# Editing a nanobody against a zinc ribbon protein

Target, a putative zinc ribbon domain-containing protein from Bacillota: MKICQSCGMGIEQDEQKGTNVDATLSEEYCIFCFKDGAFTNDLTIDQYVEIGLDYSPEYQAAGTEEEKTRIKVQARTYLATLKRWK

Starting nanobody: QVQLVESGGGLVQPGGSLRLSCAASGSTFIFSVMGWYRQAPGKQRELVAHISFLGSTNYADSVKGRFTISRDNAKNTVYLQMNSLKPEDTAVYYCNERSVIFGSPKGGNRVELDSWGQGTQVTVSS

Predicted complex (target, then binder):
Amino acid sequence: MKICQSCGMGIEQDEQKGTNVDATLSEEYCIFCFKDGAFTNDLTIDQYVEIGLDYSPEYQAAGTEEEKTRIKVQARTYLATLKRWK
Amino acid sequence: QVQLVESGGGLVQPGGSLRLSCAASGSTFIFSVMGWYRQAPGKQRELVAHISFLGSTNYADSVKGRFTISRDNAKNTVYLQMNSLKPEDTAVYYCNERSVIFGSPKGGNRVELDSWGQGTQVTVSS
């Protein structure tokens, strides 16, 4: 399964793929993350995790800062496996 | 967009088992939640189980101990193992995926996606 190396979205279909500077389709990044050879946001990995965890049910249910930190580390660890964040 | 295809429904006797699958085309992100809802005739759609990309699960009280949700992120697929089925489990089971993606083709901050499958019938009857 081919996934976006920025956000993890599946990109098996051409309409899901981003675009390179020469207008060809990216085989590594999705249409939401990558346009004209550049990422559509300049977030750091930590900023990306913080914003995204607003939608995480385990983060929203966390009762302590220690629990929130553990969830952040878990999310960050996954993102760090993707090429954009290495 | 995310397309969700359910499979594995059918007719089964009380006490039997079924395993539902839901394959998502185009989405698995660390902020996604996938799951199963069900709707019996004349009733509101209700949560059965959901699982986050990171593996955190939540179950309706009525299915705890009998149903197990799992997720294969490499295949972009979620499964619902249904054991000890009862007549009251009879319903159309819908796969659902909610996610957020940052950035957009038009330059927005984020896109929220909320996708539903077409449903698969589960019937538990003698």

The site was largely helical. Target Tyr48, Ile51, Gly52, Leu53, Tyr55 and Pro57 offered a mostly nonpolar surface, followed by the acidic Glu58. Another helical stretch supplied Gln74, Ala75 and Tyr78, and loops contributed Met9 and Phe32. All three of the binder's CDR loops took part.

Every structure and binding outcome here was computed, and none was measured. Numbering is sequential along each chain and follows no antibody scheme. Each candidate was built on and compared with the baseline, the best design up to that point.

## 1. G26Q + L54K

In the binder's CDR1, Gly26 grazed target Met9 and Gln16, while Leu54 in CDR2 rested against target Gln74 and Ala75. Upon these edits, the complex was predicted to form less readily. No reliable pose emerged. A charged lysine may suit this patch poorly, though replacing the flexible glycine could also have mattered.

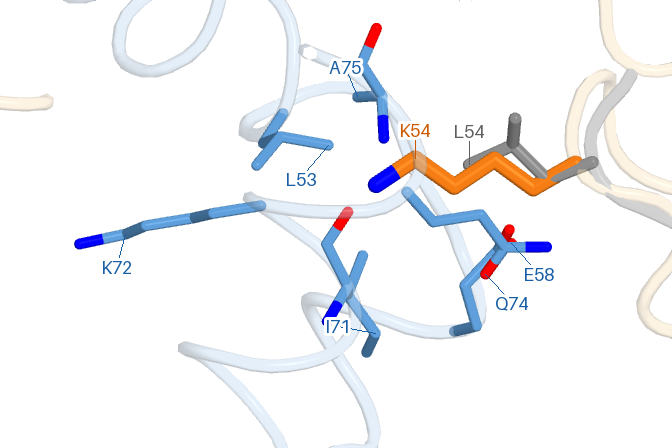
L54K laid onto the earlier pose near target Gln74 and Ala75, with the old side chain gray, the new one orange and target residues blue. Here and below, any dashes link polar atoms that lie close in one sampled model; only those that persist from model to model count as bonds in the text.

## 2. S27I + F31G

In CDR1, Ser27 brushed target Met9 and Gly10, and Phe31 covered target Tyr48, Val49, Gly52 and Leu53. The candidate's predicted affinity was similar to the baseline's. Ile27 and Gly31 made only faint contacts, but the pose shifted, bringing binder Thr28 against target Met9 and binder Ile30 against target Gly52. This may have offset the missing ring. The baseline stayed.

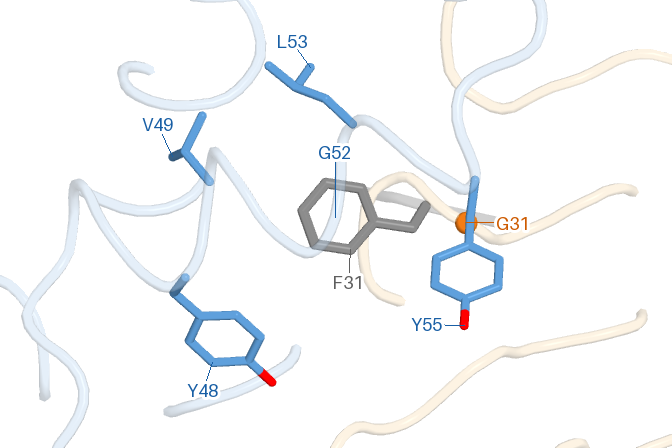
F31G with target Tyr48, Val49, Gly52, Leu53 and Tyr55.

## 3. S99G + F102L

In CDR3, Ser99 had no lasting contact, and Phe102 lay against target Tyr48 and Ile51. What this pair did was boost predicted binding greatly, making it the new baseline. Leu102 kept both contacts and added target Gly52, which binder Val100 now reached too, and binder Arg98 met target Pro57. A smaller side chain and a more pliable backbone may have let the loop settle closer, but the two effects were not separated.

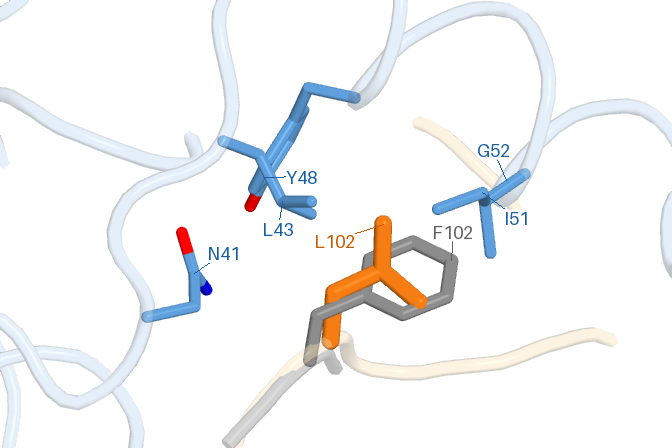
F102L with target Tyr48, Ile51 and Gly52.

## 4. F31I + F53M

Binder Phe31 covered the target helix from Tyr48 to Leu53, and Phe53 in CDR2 leaned on target Tyr78. With these edits, the target was predicted to find the binder a far looser partner. The pose could not be modelled with confidence. Both replacements were hydrophobic, so shape may have mattered at one or both positions.

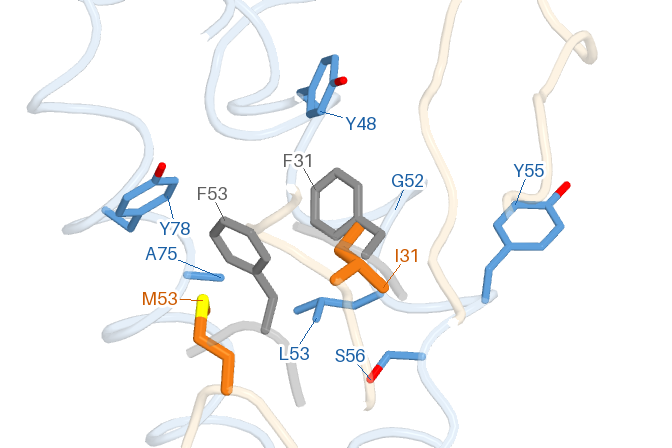
F31I + F53M with target Tyr48, Gly52, Leu53 and Tyr78.

## 5. G103E

Gly103 in CDR3 lightly touched target Phe32 and Thr40. With glutamate there, the binder was expected to bind less tightly. The new side chain gained nothing, and the pose shifted, separating binder Val100 from target Gly52 while adding a few contacts elsewhere. The loop may have needed glycine's backbone freedom, or tolerated the charge poorly.

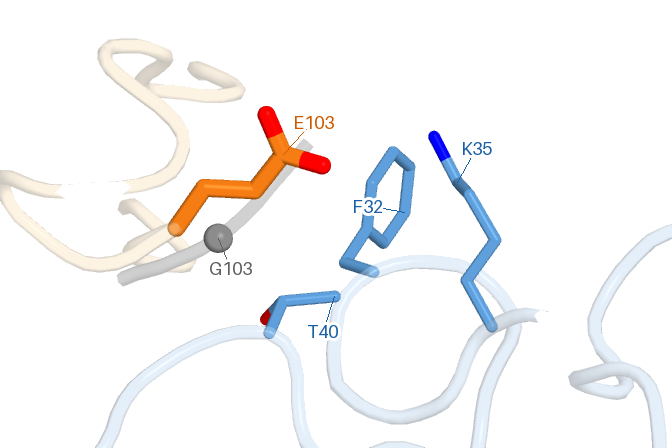
G103E with target Phe32, Lys35 and Thr40.

## 6. L54F

Binder Leu54 now sat against target Gln74 and Tyr78. Upon L54F, the modelled complex formed more readily, and the candidate became the baseline. Phe54 held both contacts and added target Ala75, which binder Ile30 gave up. The broader ring probably covered this helix face more fully.

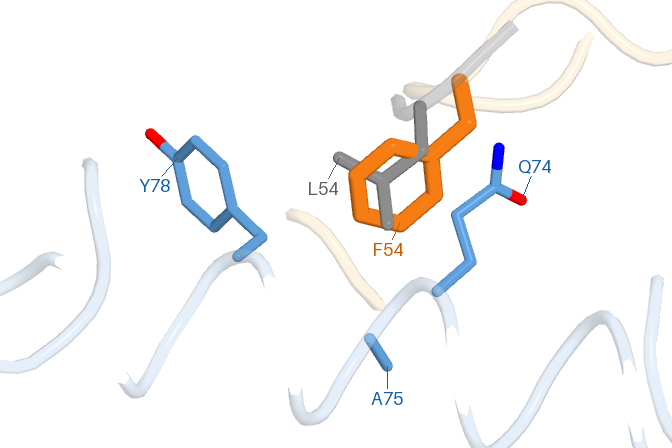
L54F with target Gln74, Ala75 and Tyr78.

## 7. V33T + S104G

Val33 in CDR1 contacted target Pro57 and Glu58, and Ser104 in CDR3 shared a backbone hydrogen bond with target Phe32. Predicted affinity fell far below the baseline's. In a shifted pose, Thr33 only skimmed Pro57, Gly104 bonded to target Thr40 instead, and binder Pro105 left target Ile31 and Phe32. The rearranged CDR3 was a plausible cause, though neither edit was isolated here.

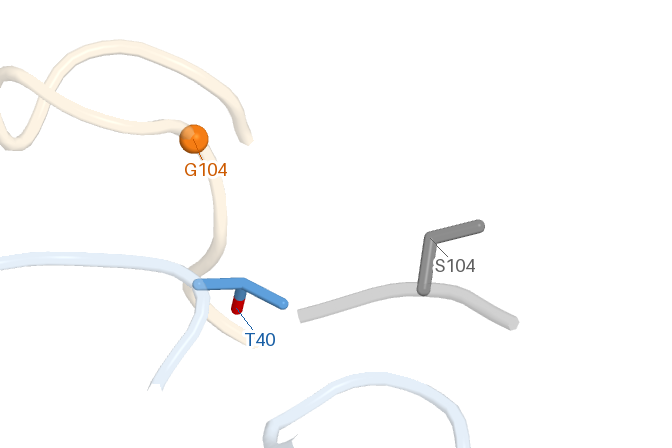
S104G near target Thr40, with the old binder laid onto the new pose.

## 8. F54Y + R110Y

Binder Phe54 spanned target Gln74, Ala75 and Tyr78, while Arg110 in CDR3 lay along target Tyr55 and hydrogen-bonded to it. The effect of these edits was to reduce predicted binding. Both tyrosines preserved the old contacts, which therefore did not explain the decline.

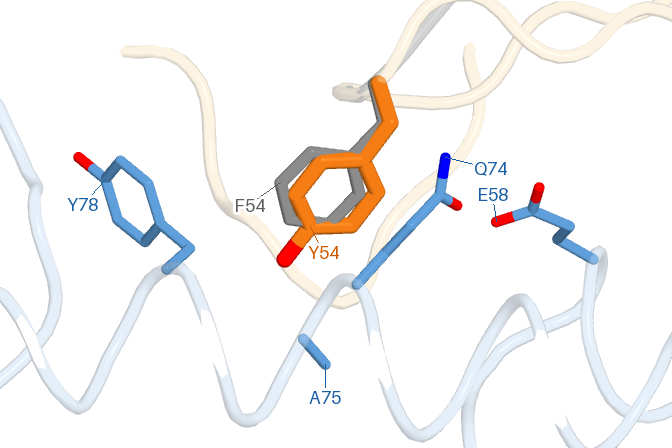
F54Y with target Glu58, Gln74, Ala75 and Tyr78.

## 9. R98V + R110Y

These CDR3 arginines touched target Pro57 and Tyr55, respectively. With both replaced, the binder was modelled as a looser partner. The local contacts survived, although binder Ser27 lost a hydrogen bond to the backbone of target Gly10. R110Y was shared with candidate 8, making it a suspect without proving it responsible.

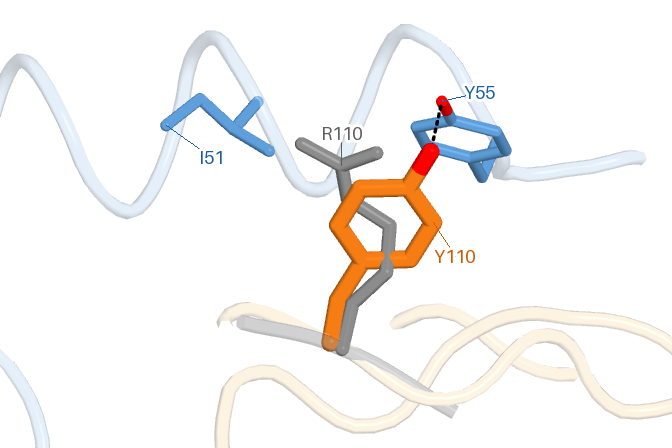
R110Y with target Ile51 and Tyr55.

## 10. F54Y + G99S

Binder Phe54 lay on the helix bearing target Tyr78, and Gly99 grazed target Tyr55 and Pro57. With these edits, the binder was expected to bind far less tightly. Tyr54 kept its contacts, but Ser99 made no stable ones, and binder Val33 and Val100 lost target Pro57 and Gly52, respectively. The drop exceeded that of candidate 8, which also carried F54Y, hinting that Gly99 helped seat CDR3.

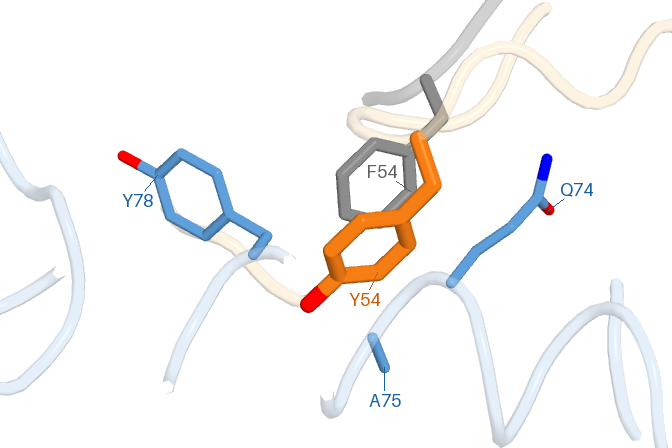
F54Y with target Gln74, Ala75 and Tyr78.

## 11. V33T + S56N

Binder Val33 touched target Pro57 and Glu58, and Ser56 in CDR2 hydrogen-bonded to that glutamate. Upon these edits, the complex was predicted to form more readily, and both were carried forward. Thr33 retained Pro57, while Asn56 bonded to target Glu58, Arg70 and Gln74. An amide both donates and accepts hydrogen bonds, which likely suited this mixed polar cluster. The backbone of binder Leu102 also gained a bond to target Asn41.

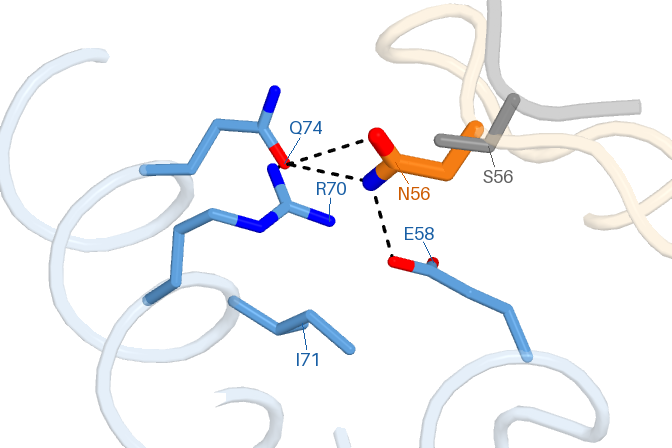
S56N with target Glu58, Arg70, Ile71 and Gln74.

## 12. F31Y + F53Y

Binder Phe31 rested on target Tyr48, Gly52 and Leu53, and Phe53 on target Tyr78. The candidate's computed affinity was far lower, and it yielded no trustworthy pose. Each edit added only a hydroxyl, so at least one of these sites may have lacked room or a suitable partner for it.

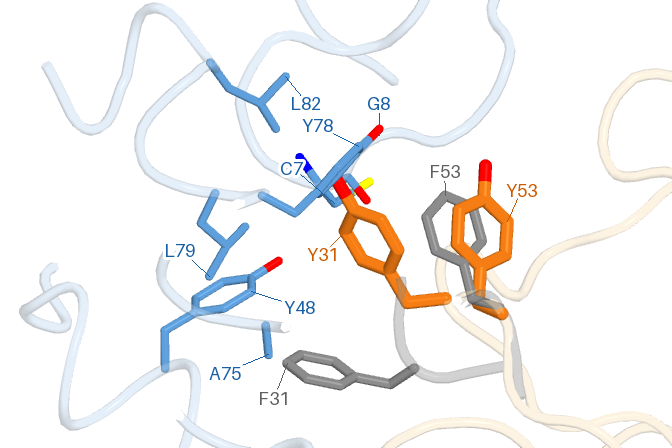
F31Y + F53Y laid onto the earlier pose near target Tyr48, Ala75, Tyr78 and Leu79.

## 13. N56S

Binder Asn56 linked target Glu58, Arg70 and Gln74. What restoring serine did was sharply reduce predicted binding. Ser56 reached only Glu58, and binder His50 lost target Pro57 and Glu58. Because Thr33 remained, this single edit pointed to Asn56 as the main source of the gain in candidate 11, probably through its longer reach.

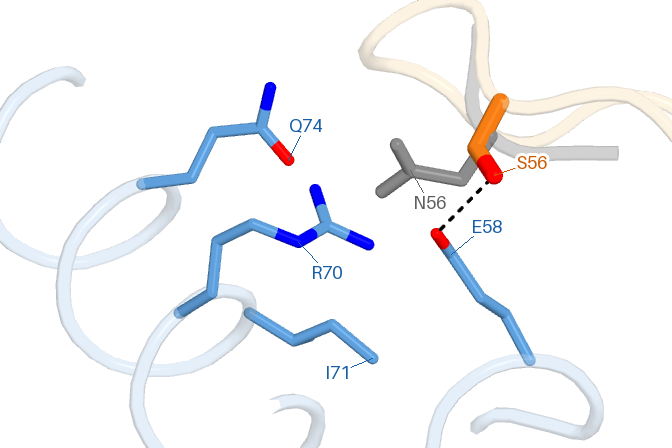
N56S with target Glu58, Arg70, Ile71 and Gln74.

## 14. G103N + R110L

Binder Gly103 skirted target Phe32 and Thr40, and Arg110 was hydrogen-bonded to target Tyr55. With these edits built in, the target was predicted to find a much looser partner. Asn103 made only glancing contacts, and Leu110 touched Tyr55 without the bond. Target Glu58 also traded its hydrogen bonds with binder Ser52 and Asn56 for ones with Thr33 and His50, suggesting that the disturbance spread beyond CDR3.

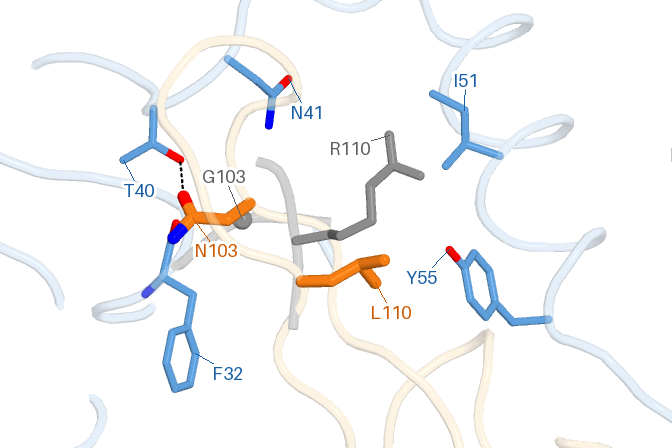
G103N + R110L with target Phe32, Thr40, Asn41 and Tyr55.

## 15. F29T + R110K

Phe29 in CDR1 only brushed target Cys7 and Met9, whereas binder Arg110 engaged target Tyr55 closely. The edited binder was expected to bind about as tightly, and the baseline stayed. Thr29 made no persistent contact, and Lys110 lay against Tyr55 without hydrogen bonding. That bond thus seemed dispensable, and a long, positively charged side chain may have been enough.

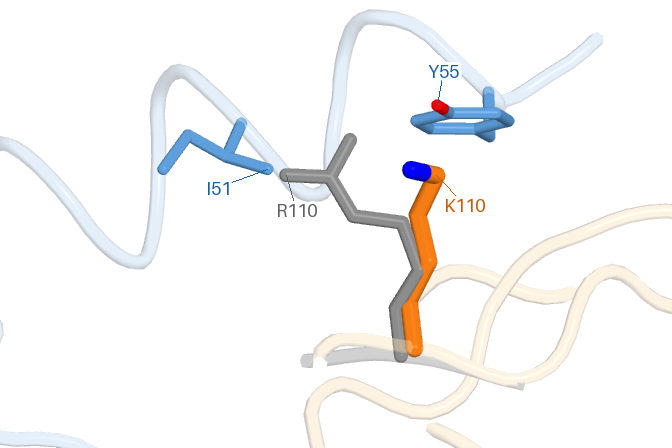
R110K with target Ile51 and Tyr55.

## 16. G103A + R110L

Binder Gly103 again sat near target Phe32 and Thr40, and Arg110 on target Tyr55. Upon these edits, the modelled complex formed far less readily. Ala103 added little, and Leu110 kept only nonpolar contact. Binder Ser104 lost its backbone bond to target Phe32, and binder Ser52 and Asn56 lost their bonds to target Glu58. Even a methyl group at 103 may have been disruptive, but R110L could equally have contributed.

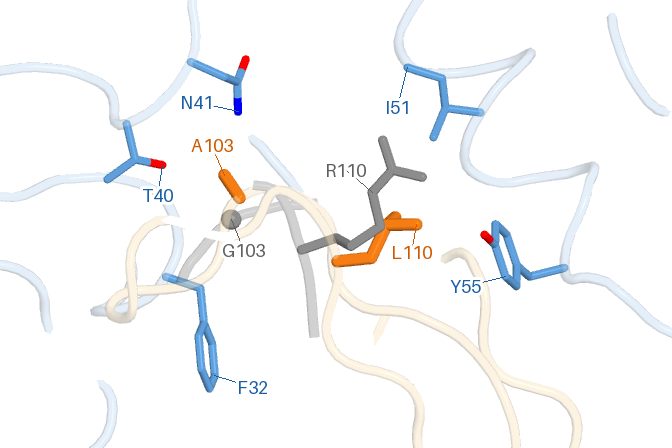
G103A + R110L with target Phe32, Thr40, Asn41 and Tyr55.

## 17. F31Y + N56Q

Binder Phe31 covered target Tyr48, Gly52 and Leu53, while Asn56 bridged target Glu58, Arg70 and Gln74. Predicted affinity was far lower than the baseline's. Tyr31 kept its contacts and bonded to the backbone of Tyr48, but Gln56 lost all of asparagine's hydrogen bonds, and binder Ser27 let go of target Gly10 and Gln16. Glutamine was perhaps too long, although Tyr31 may also have displaced CDR1.

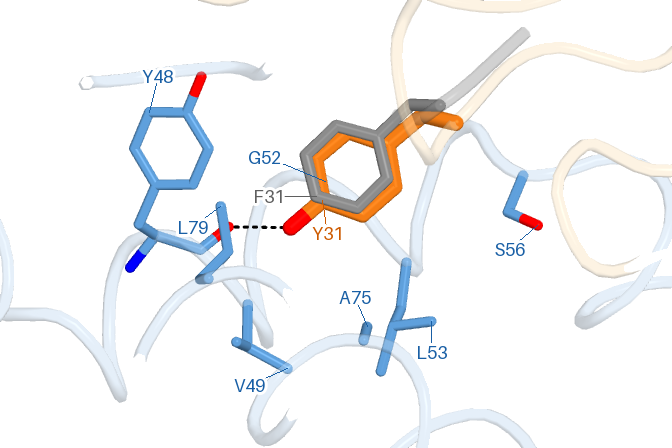
F31Y with target Tyr48, Gly52 and Leu53.

## 18. R98K

Arg98 in CDR3 rested against target Pro57. This edit left predicted binding about as it was, and the baseline stayed. Lys98 kept the contact, presumably through its similar hydrocarbon stem, though binder Ser52 lost its hydrogen bond to target Glu58.

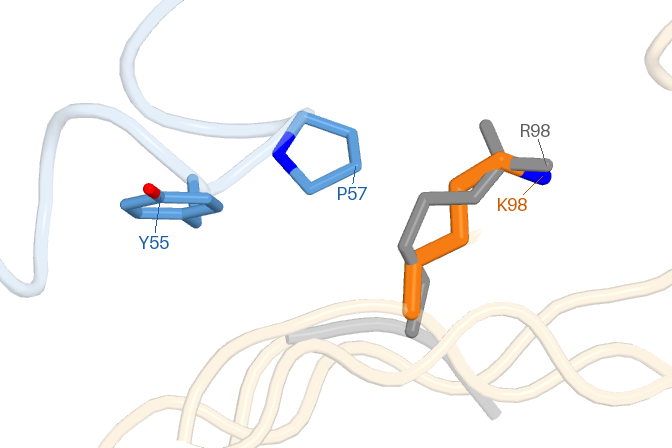
R98K with target Tyr55 and Pro57.

## The resulting design

Candidate 11 was the best overall, carrying V33T + L54F + S56N + S99G + F102L. It was predicted to bind far better than the starting nanobody, with a confidently modelled interface.

Final sequence: QVQLVESGGGLVQPGGSLRLSCAASGSTFIFSTMGWYRQAPGKQRELVAHISFFGNTNYADSVKGRFTISRDNAKNTVYLQMNSLKPEDTAVYYCNERGVILGSPKGGNRVELDSWGQGTQVTVSS

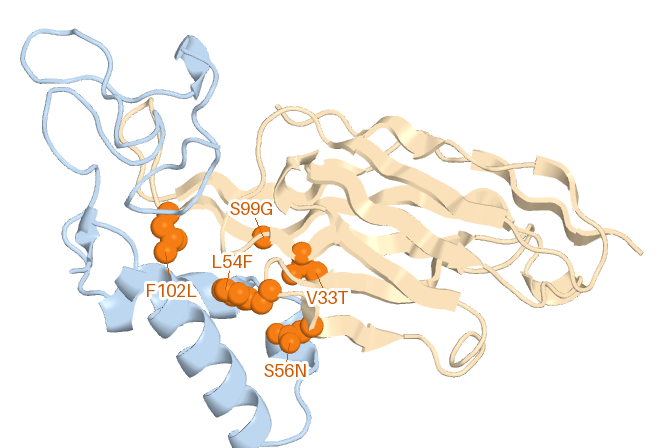
The final complex, with the target pale blue, the binder pale orange and side chains that differ from the start shown as orange spheres.

## What this target wants from a binder

The predictions favor hydrophobic coverage of the target's helices: binder Phe31 and Leu102 around target Tyr48 and Gly52, and binder Ile30, Phe53 and Phe54 around target Tyr78. Beside this, they favor asparagine at binder position 56, sized to link target Glu58, Arg70 and Gln74.

In CDR3, they favor glycine at 99 and 103, Ser104 and Pro105 against target Phe32, and arginine or lysine at 98 and 110, facing target Pro57 and Tyr55. Binder Phe29 appears replaceable.

The predictions argue against serine at binder position 56 and glutamate at 103. Evidence from paired edits, which is less certain, also discourages tyrosine at 31, 53 or 54, lysine at 54, glutamine at 56, glycine at 104, and leucine or tyrosine at 110.